# Mutations in a minibinder against gluconokinase

The target was gluconokinase from Pseudomonadota: MIVVIMGVCGSGKTSVGQALANRLGWQFFDADDFHPPANVAKMATGVALTDEDREPWLDRLATEMRAVDQQRRHAVLACSALKESYRQRIARGLQEPGPEGDGGAEFRIVYLKGDAKTIEPRLALRSGHFMPSSLLASQFAALEEPDDAMVIDIRQTTEAQAAQIAAALHSTV

The starting design was a 63-residue minibinder: QTPEEIYEQASEQFDKQYKEYSGLIRAAQAAGDPEETDRLAREYLRLYIPLKRRTLRLLQAAQ

Predicted starting complex, target first:
């Protein structure tokens, strides 16, 4: 199973994702660690990424998730994944048939939902990663809220959010 | 160390790294040097990842 923790910058994806992975004993991946150098250079200079810039990054993430599935393991992926097409592109590597021709692994979207009033103060406390907080408005503008995701209120503590997600994953067995 | 102190120290370190590498990358771009731009971007990411992971560990331990 692959669980994607999505949301805008400052929603707590990395903190909640790591806490969930620790709780489940699963591998944890931060999508921002997988950007090609060209994307890192753009983000370090305050330049927004295009969809074309995201393609090799999303393809790399799909490759990493396919590798987890081929090992019959589970992972948590923290990724903004703001558009439906991005989420589908990550999932594409999981939908390829295995050696027995079976379907891909389960792919679950968890949406860390918050408004600008909740997120902006958190960015003042957690800013300084290579994606500057000036990009928050562009992320809200790009956000396509998922229809079939588990929606989590970010006003809860990190541990409360991780516990809620873990409980919901077990109840869908 | 309090979660507020951890956030403040991490934010200062992240901002310092960002300002330094933003300046270096802009200079390499202005010089038309894509190899140096690439090298600096890789170096920035290589420094950023451990700082992020350490900050996350400290925050989790402070809870």
């Amino acid at each position: 199973m692959i669980v994607v923790i999505m949301g805008v910058c400052g929603s707590g994806k990395t903190s909640v994702g790591q806490a969930l992975a620790n709780r489940l004993g699963w591998q944890f991946f931060d999508a921002d660690d997988f950007h090609p150098p060209a994307n890192v250079a753009k983000m370090a200079t305050g330049v927004a990424l295009t969809d074309e810039d995201r393609e090799p990054w999303l393809d790399r993430l799909a490759t990493e998730m396919r590798a987890v599935d081929q090992q019959r393991r589970h992972a948590v992926l923290a990724c903004s994944a703001l558009k439906e097409s991005y989420r589908q592109r990550i999932a594409r590597g999981l939908q390829e048939p295995g050696p027995e021709g079976d379907g891909g692994a389960e792919f679950r979207i968890v949406y860390l939902k918050g408004d600008a009033k909740t997120i902006e103060p958190r960015l003042a406390l957690r800013s300084g990663h290579f994606m500057p907080s000036s990009l928050l408005a562009s992320q809200f503008a790009a956000l396509e809220e998922p229809d079939d995701a588990m929606v989590i209120d970010i006003r809860q503590t990190t541990e409360a959010q991780a516990a809620q997600i873990a409980a919901a994953l077990h109840s869908t067995v | 160390q309090t979660p507020e102190e951890i956030y403040e120290q991490a934010s200062e370190q992240f901002d310092k790294q960002y300002k330094e590498y933003s300046g270096l990358i802009r200079a390499a771009q202005a010089a038309g040097d894509p190899e140096e731009t690439d090298r600096l971007a890789r170096e920035y990411l290589r420094l950023y990842i451990p700082l992020k992971r350490r900050t996350l560990r400290l925050l989790q331990a402070a809870q």

All structures and outcomes described here are computed predictions, and none was measured.

1. Per the model, binding after D15W+D38F+I49Q fell far below that of the starting design. Binder D15 had grazed target S127 and G128, while binder D38 and I49 had rested on target P37 and D33, respectively. The candidate could not be placed reliably, and no single mutation could be blamed.

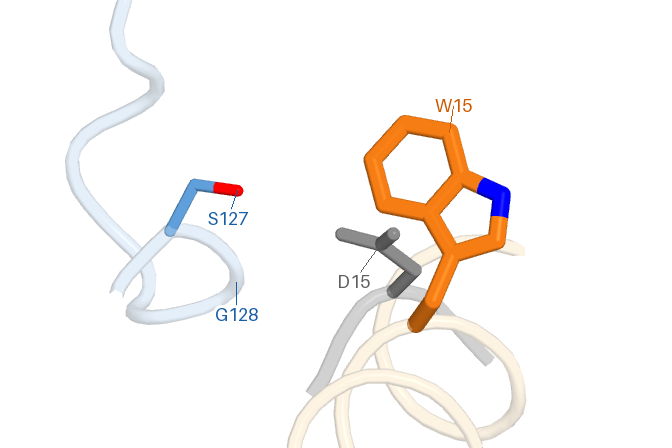
D15W, overlaid on the earlier pose near target S127 and G128, with the old side chain gray, the new one orange and target residues blue. Only one of the repeated predictions is pictured each time, with dashes for its possible hydrogen bonds; the text follows the consensus of the predictions, so the two can differ.

2. For the Y44V candidate, predicted affinity declined steeply. Y44, in the binder's second helix, had lain against target A44 and F130, and with valine no dependable pose emerged. The short side chain probably could not fill the space the ring had occupied.

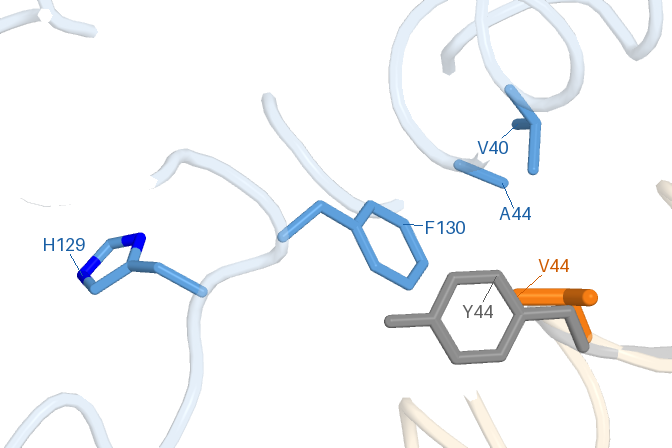
Y44V with target V40, A44, H129 and F130.

3. The Y7V+S22L+Q60E candidate was set against the starting design, and its modelled binding was far inferior. Binder Y7 and S22 had hydrogen-bonded to target R126 and the target A44 backbone, respectively, which valine and leucine side chains cannot do. Binder Q60 had only skimmed the target. The new pose was uncertain, and the three effects could not be separated.

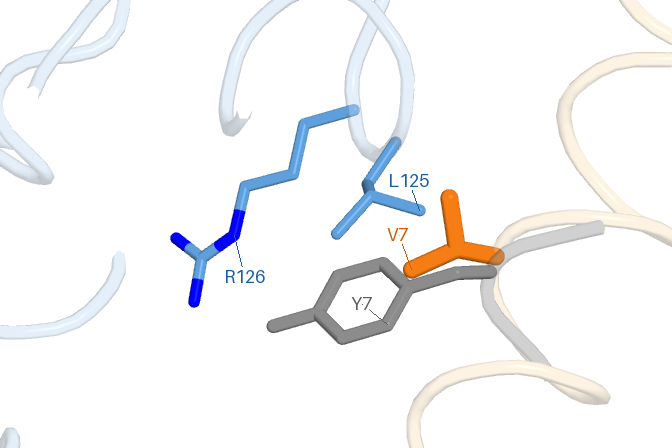
Y7V, overlaid on the earlier pose beside target L125 and R126.

4. The F14L candidate was assessed next, and its predicted binding was much weaker. Both side chains only brushed the target loop around G128, although binder Y7 lost its contact with target L125. These small changes did not readily explain so large a drop.

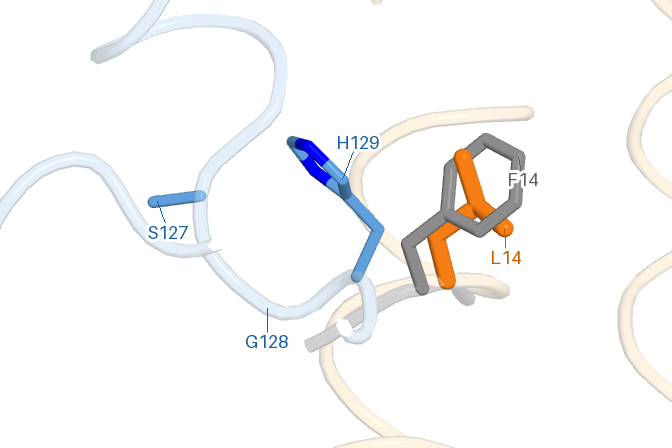
F14L near target S127, G128 and H129.

5. Where Y7R+A41K+R42K was introduced, computed affinity dropped sharply. Binder A41 had nestled against target P37, V40 and A41, with binder R42 also on that proline, but the candidate had no trustworthy pose. Lysine may have crowded the alanine's site, or binder R7 may have repelled target R126.

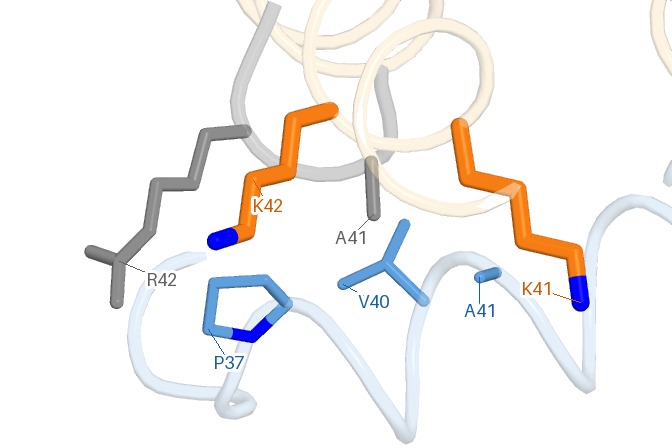
Binder mutations A41K and R42K with target P37, V40 and A41.

6. Per the model, binding after Y18F moved far downward. The ring, in the binder's first helix, still lay on target A44 but lost its hydrogen bond to that residue's backbone and its contact with target P132. Binder Y44 also came away from target A44, suggesting that the hydroxyl had helped seat both rings.

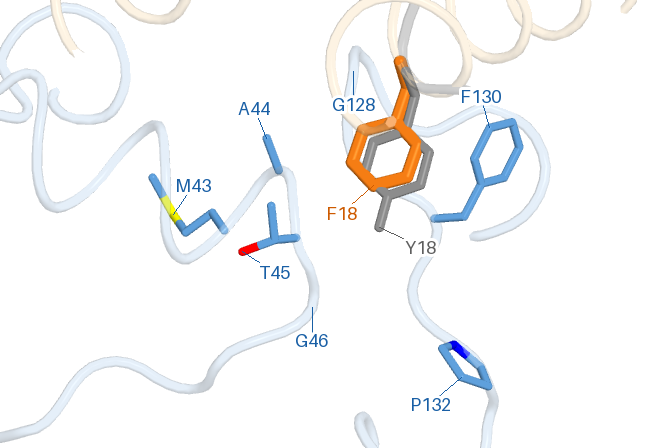
Y18F with target residues including A44, F130 and P132.

7. For the D38V candidate, expected affinity declined greatly, leaving the starting design as the best so far. Binder D38 had leaned on target P37, whereas the valine candidate could not be positioned with confidence. A nonpolar group might seem a natural partner for proline, but valine lacks the charge and is poorly suited to helices, and either could have mattered.

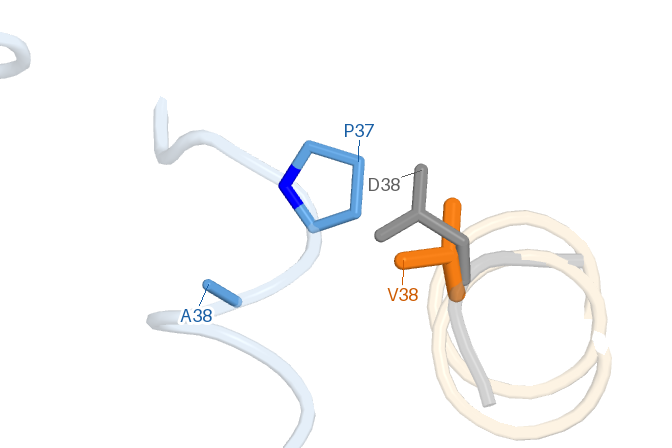
D38V beside target P37 and A38.

8. The Y7E candidate was compared with the starting design, and its predicted binding was superior. The tyrosine had lain against target L125 and R126 and hydrogen-bonded to the latter. Glutamate replaced these contacts with a salt bridge to R126, suggesting that complementary charge served better here than aromatic bulk. Y7E was carried forward.

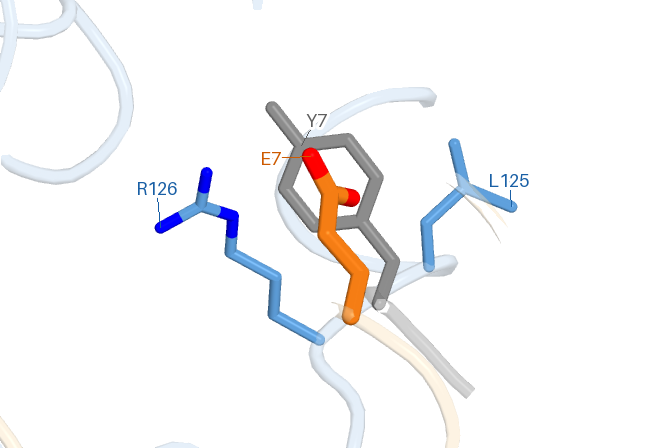
Y7E with target L125 and R126.

9. Next came A30G+Y48M+P50V, whose modelled binding was stronger than that of the Y7E design. None of the new residues touched the target consistently, and binder Y48's contact with target F130 disappeared. Elsewhere, binder Y44 gained contact with target V40, and binder K52 and L56 with target T14. Binder R53 lost its salt bridge to target D33, and L56 left target S15. Removing a proline may have let the second helix settle differently, but no candidate isolated that change. All three mutations were kept.

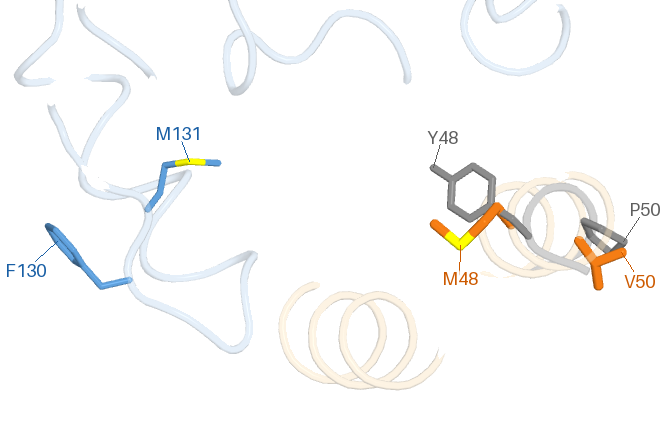
Y48M and P50V with target F130 and M131.

10. Where R42N was made, predicted affinity was roughly preserved relative to the new best design. Asparagine rested on target P37 as arginine had, so this contact seemed to need neither length nor positive charge. The mutation was not adopted.

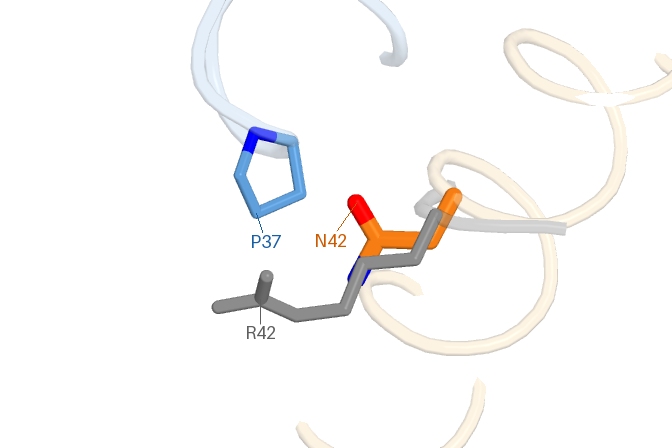
R42N beside target P37.

11. Per the model, binding after I49K fell far below that of the best design so far. Lysine kept isoleucine's contact with target D33 and added a hydrogen bond to its backbone, so the contacts did not explain the loss. One possibility was the cost of placing another positive charge near binder K52 and R53.

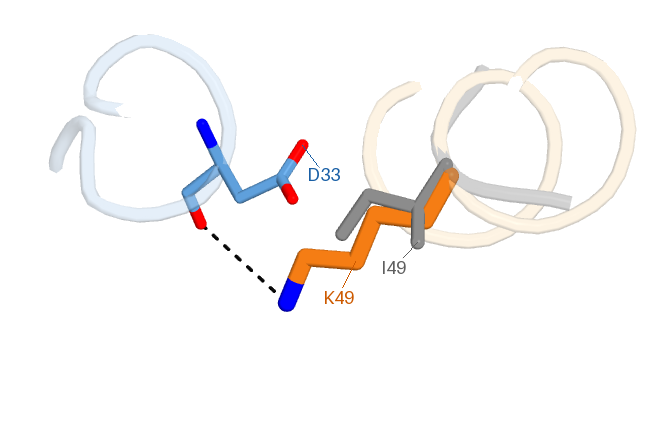
I49K beside target D33.

12. For the Y18F+A41S+I49R candidate, computed affinity declined sharply. Binder F18 gained contact with target F130 but again lacked the hydrogen bond to the target A44 backbone, and binder S41 lost contact with target A41. Binder R49 formed a salt bridge with target D33, which did not rescue the combination. Y18F, already harmful alone, was a likely contributor.

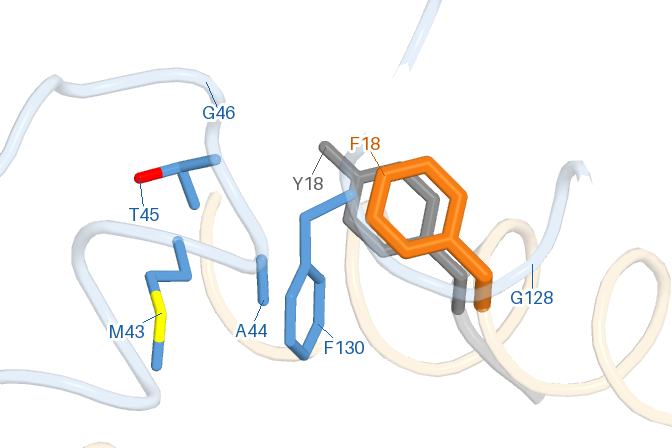
Y18F with target residues including M43, A44, T45 and F130.

13. The I25S candidate was set against the best design so far, and its predicted binding was far inferior. Binder I25 had covered target A41 and T45, whereas serine scarcely reached the surface. Binder Y21 and Q29 made new contacts, but binder D38 left target P37 and binder Y44 left target A44. This target helix appeared to need a substantial nonpolar partner.

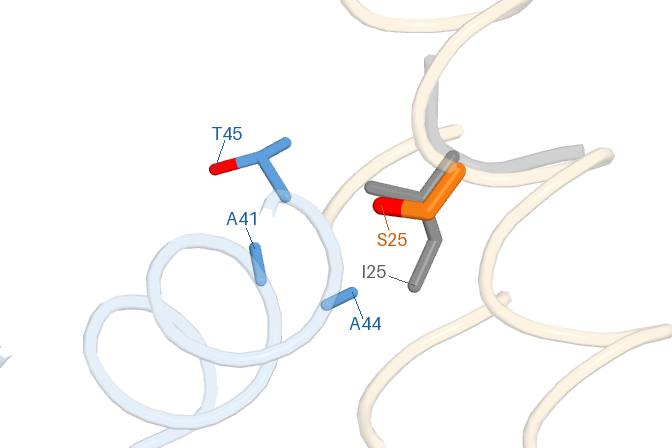
I25S with target A41, A44 and T45.

14. When D38A+Y44H+I49M was assessed, its modelled binding was much weaker. The original second-helix residues had touched target P37, V40, A44 and D33, and no reliable pose remained without them. Each position had been sensitive to a different single mutation, so any of the three might have contributed.

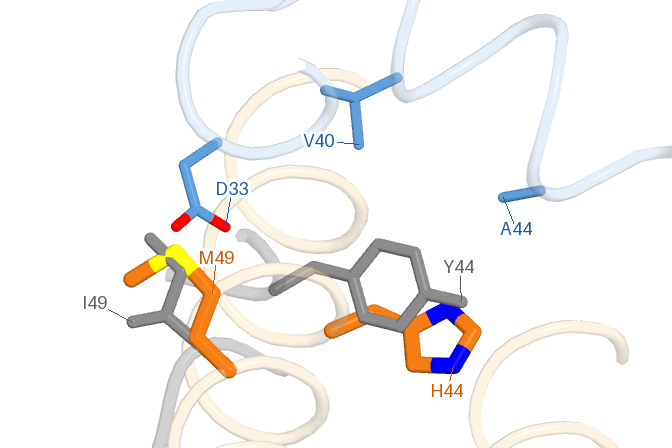
Y44H and I49M with target D33, V40 and A44.

15. Where Y44V was made again, now on the best design so far, expected affinity fell steeply. Valine still touched target V40 but no longer reached target A44. Binder Y18 gained a hydrogen bond to the target M43 backbone, while binder Q60 lost one to target N22. Both tests of Y44V pointed to a need for the ring's reach.

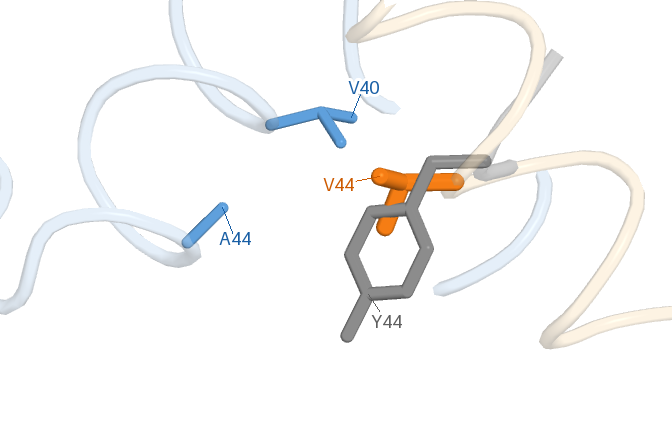
Y44V beside target V40 and A44.

16. Per the model, binding after D15Y moved neither up nor down to any clear degree. Aspartate's hydrogen bond to the target G128 backbone gave way to packing of binder Y15 and Y18 against target F130. The exchange appeared about even, and the mutation was not retained.

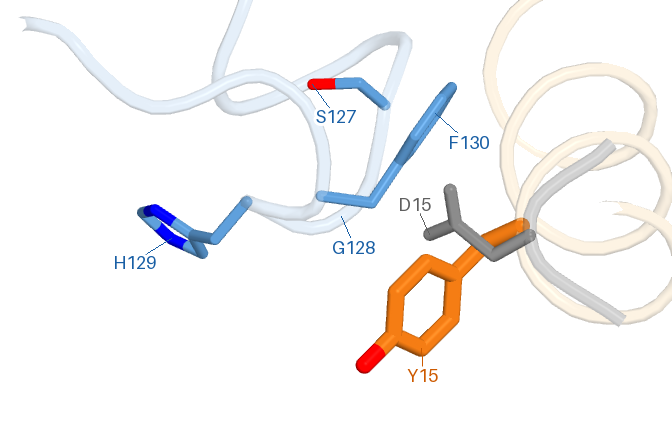
D15Y with target S127, G128, H129 and F130.

17. For the Y18E+A41S+K52R candidate, predicted affinity declined. Binder E18 lost the tyrosine's hold on target A44, and binder S41 again missed target A41. Binder R52 reproduced lysine's contact with target T14 and its salt bridges to target D30 and D33. The first two mutations were therefore likelier causes, though neither was tested alone.

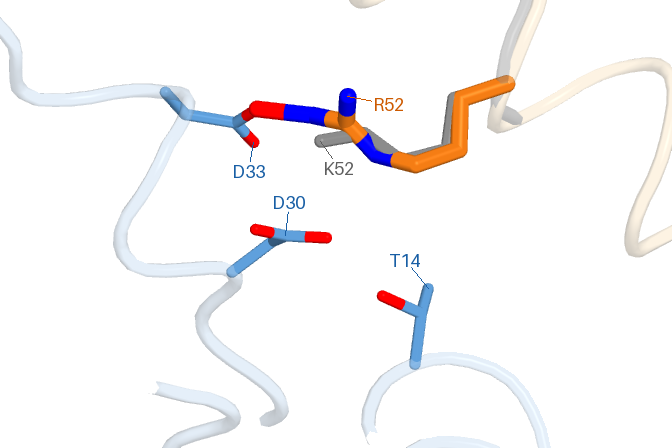
K52R with target T14, D30 and D33.

18. The S11G+D15M+D38E candidate was compared with the best design so far, and its computed binding was about the same. Binder S11 and D15 had hydrogen-bonded to the backbones of target R126 and G128, respectively, and both bonds were lost. Binder E38 kept the negative charge and the contact with target P37. The two bonds seemed dispensable, unless another change offset their loss. The candidate was not carried forward.

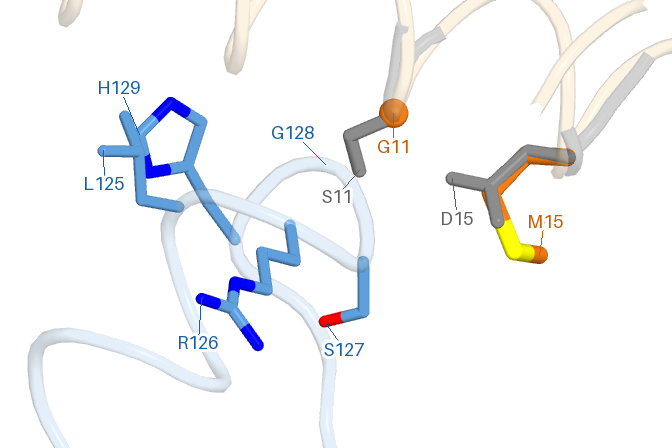
D15M and S11G beside target residues L125 to H129.

The best design overall was candidate 9, which carried Y7E+A30G+Y48M+P50V. It had a confidently modelled interface and was predicted to bind far better than the starting design.

Its sequence was: QTPEEIEEQASEQFDKQYKEYSGLIRAAQGAGDPEETDRLAREYLRLMIVLKRRTLRLLQAAQ

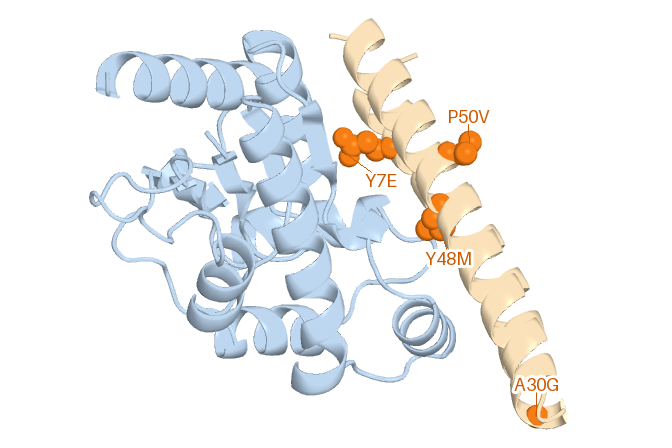
The final complex, with the target pale blue, the binder pale orange and side chains that differ from the start shown as orange spheres.

The predictions favored a binder that closely covered the target stretch from P37 to T45. On the binder, this called for a tyrosine at 18 to hydrogen-bond to the target A44 backbone, a sizeable nonpolar residue at 25 and a large ring at 44. Binder S22 and R26 added hydrogen bonds to the backbone of the same stretch. An acidic residue appeared preferable at binder position 38, as did alanine at 41, although the latter was only changed in combinations.

Elsewhere, the model favored glutamate at binder position 7, opposite target R126, and the best design kept a positive residue at 52, opposite target D30 and D33. A second helix free of proline may also have helped. Binder positions 15 and 42 tolerated some substitutions. The changes predicted to be worth avoiding were removing the hydroxyl at 18, shrinking the side chains at 14, 25 or 44, placing valine at 38, and replacing isoleucine 49 with a positive residue, despite the nearby target aspartate.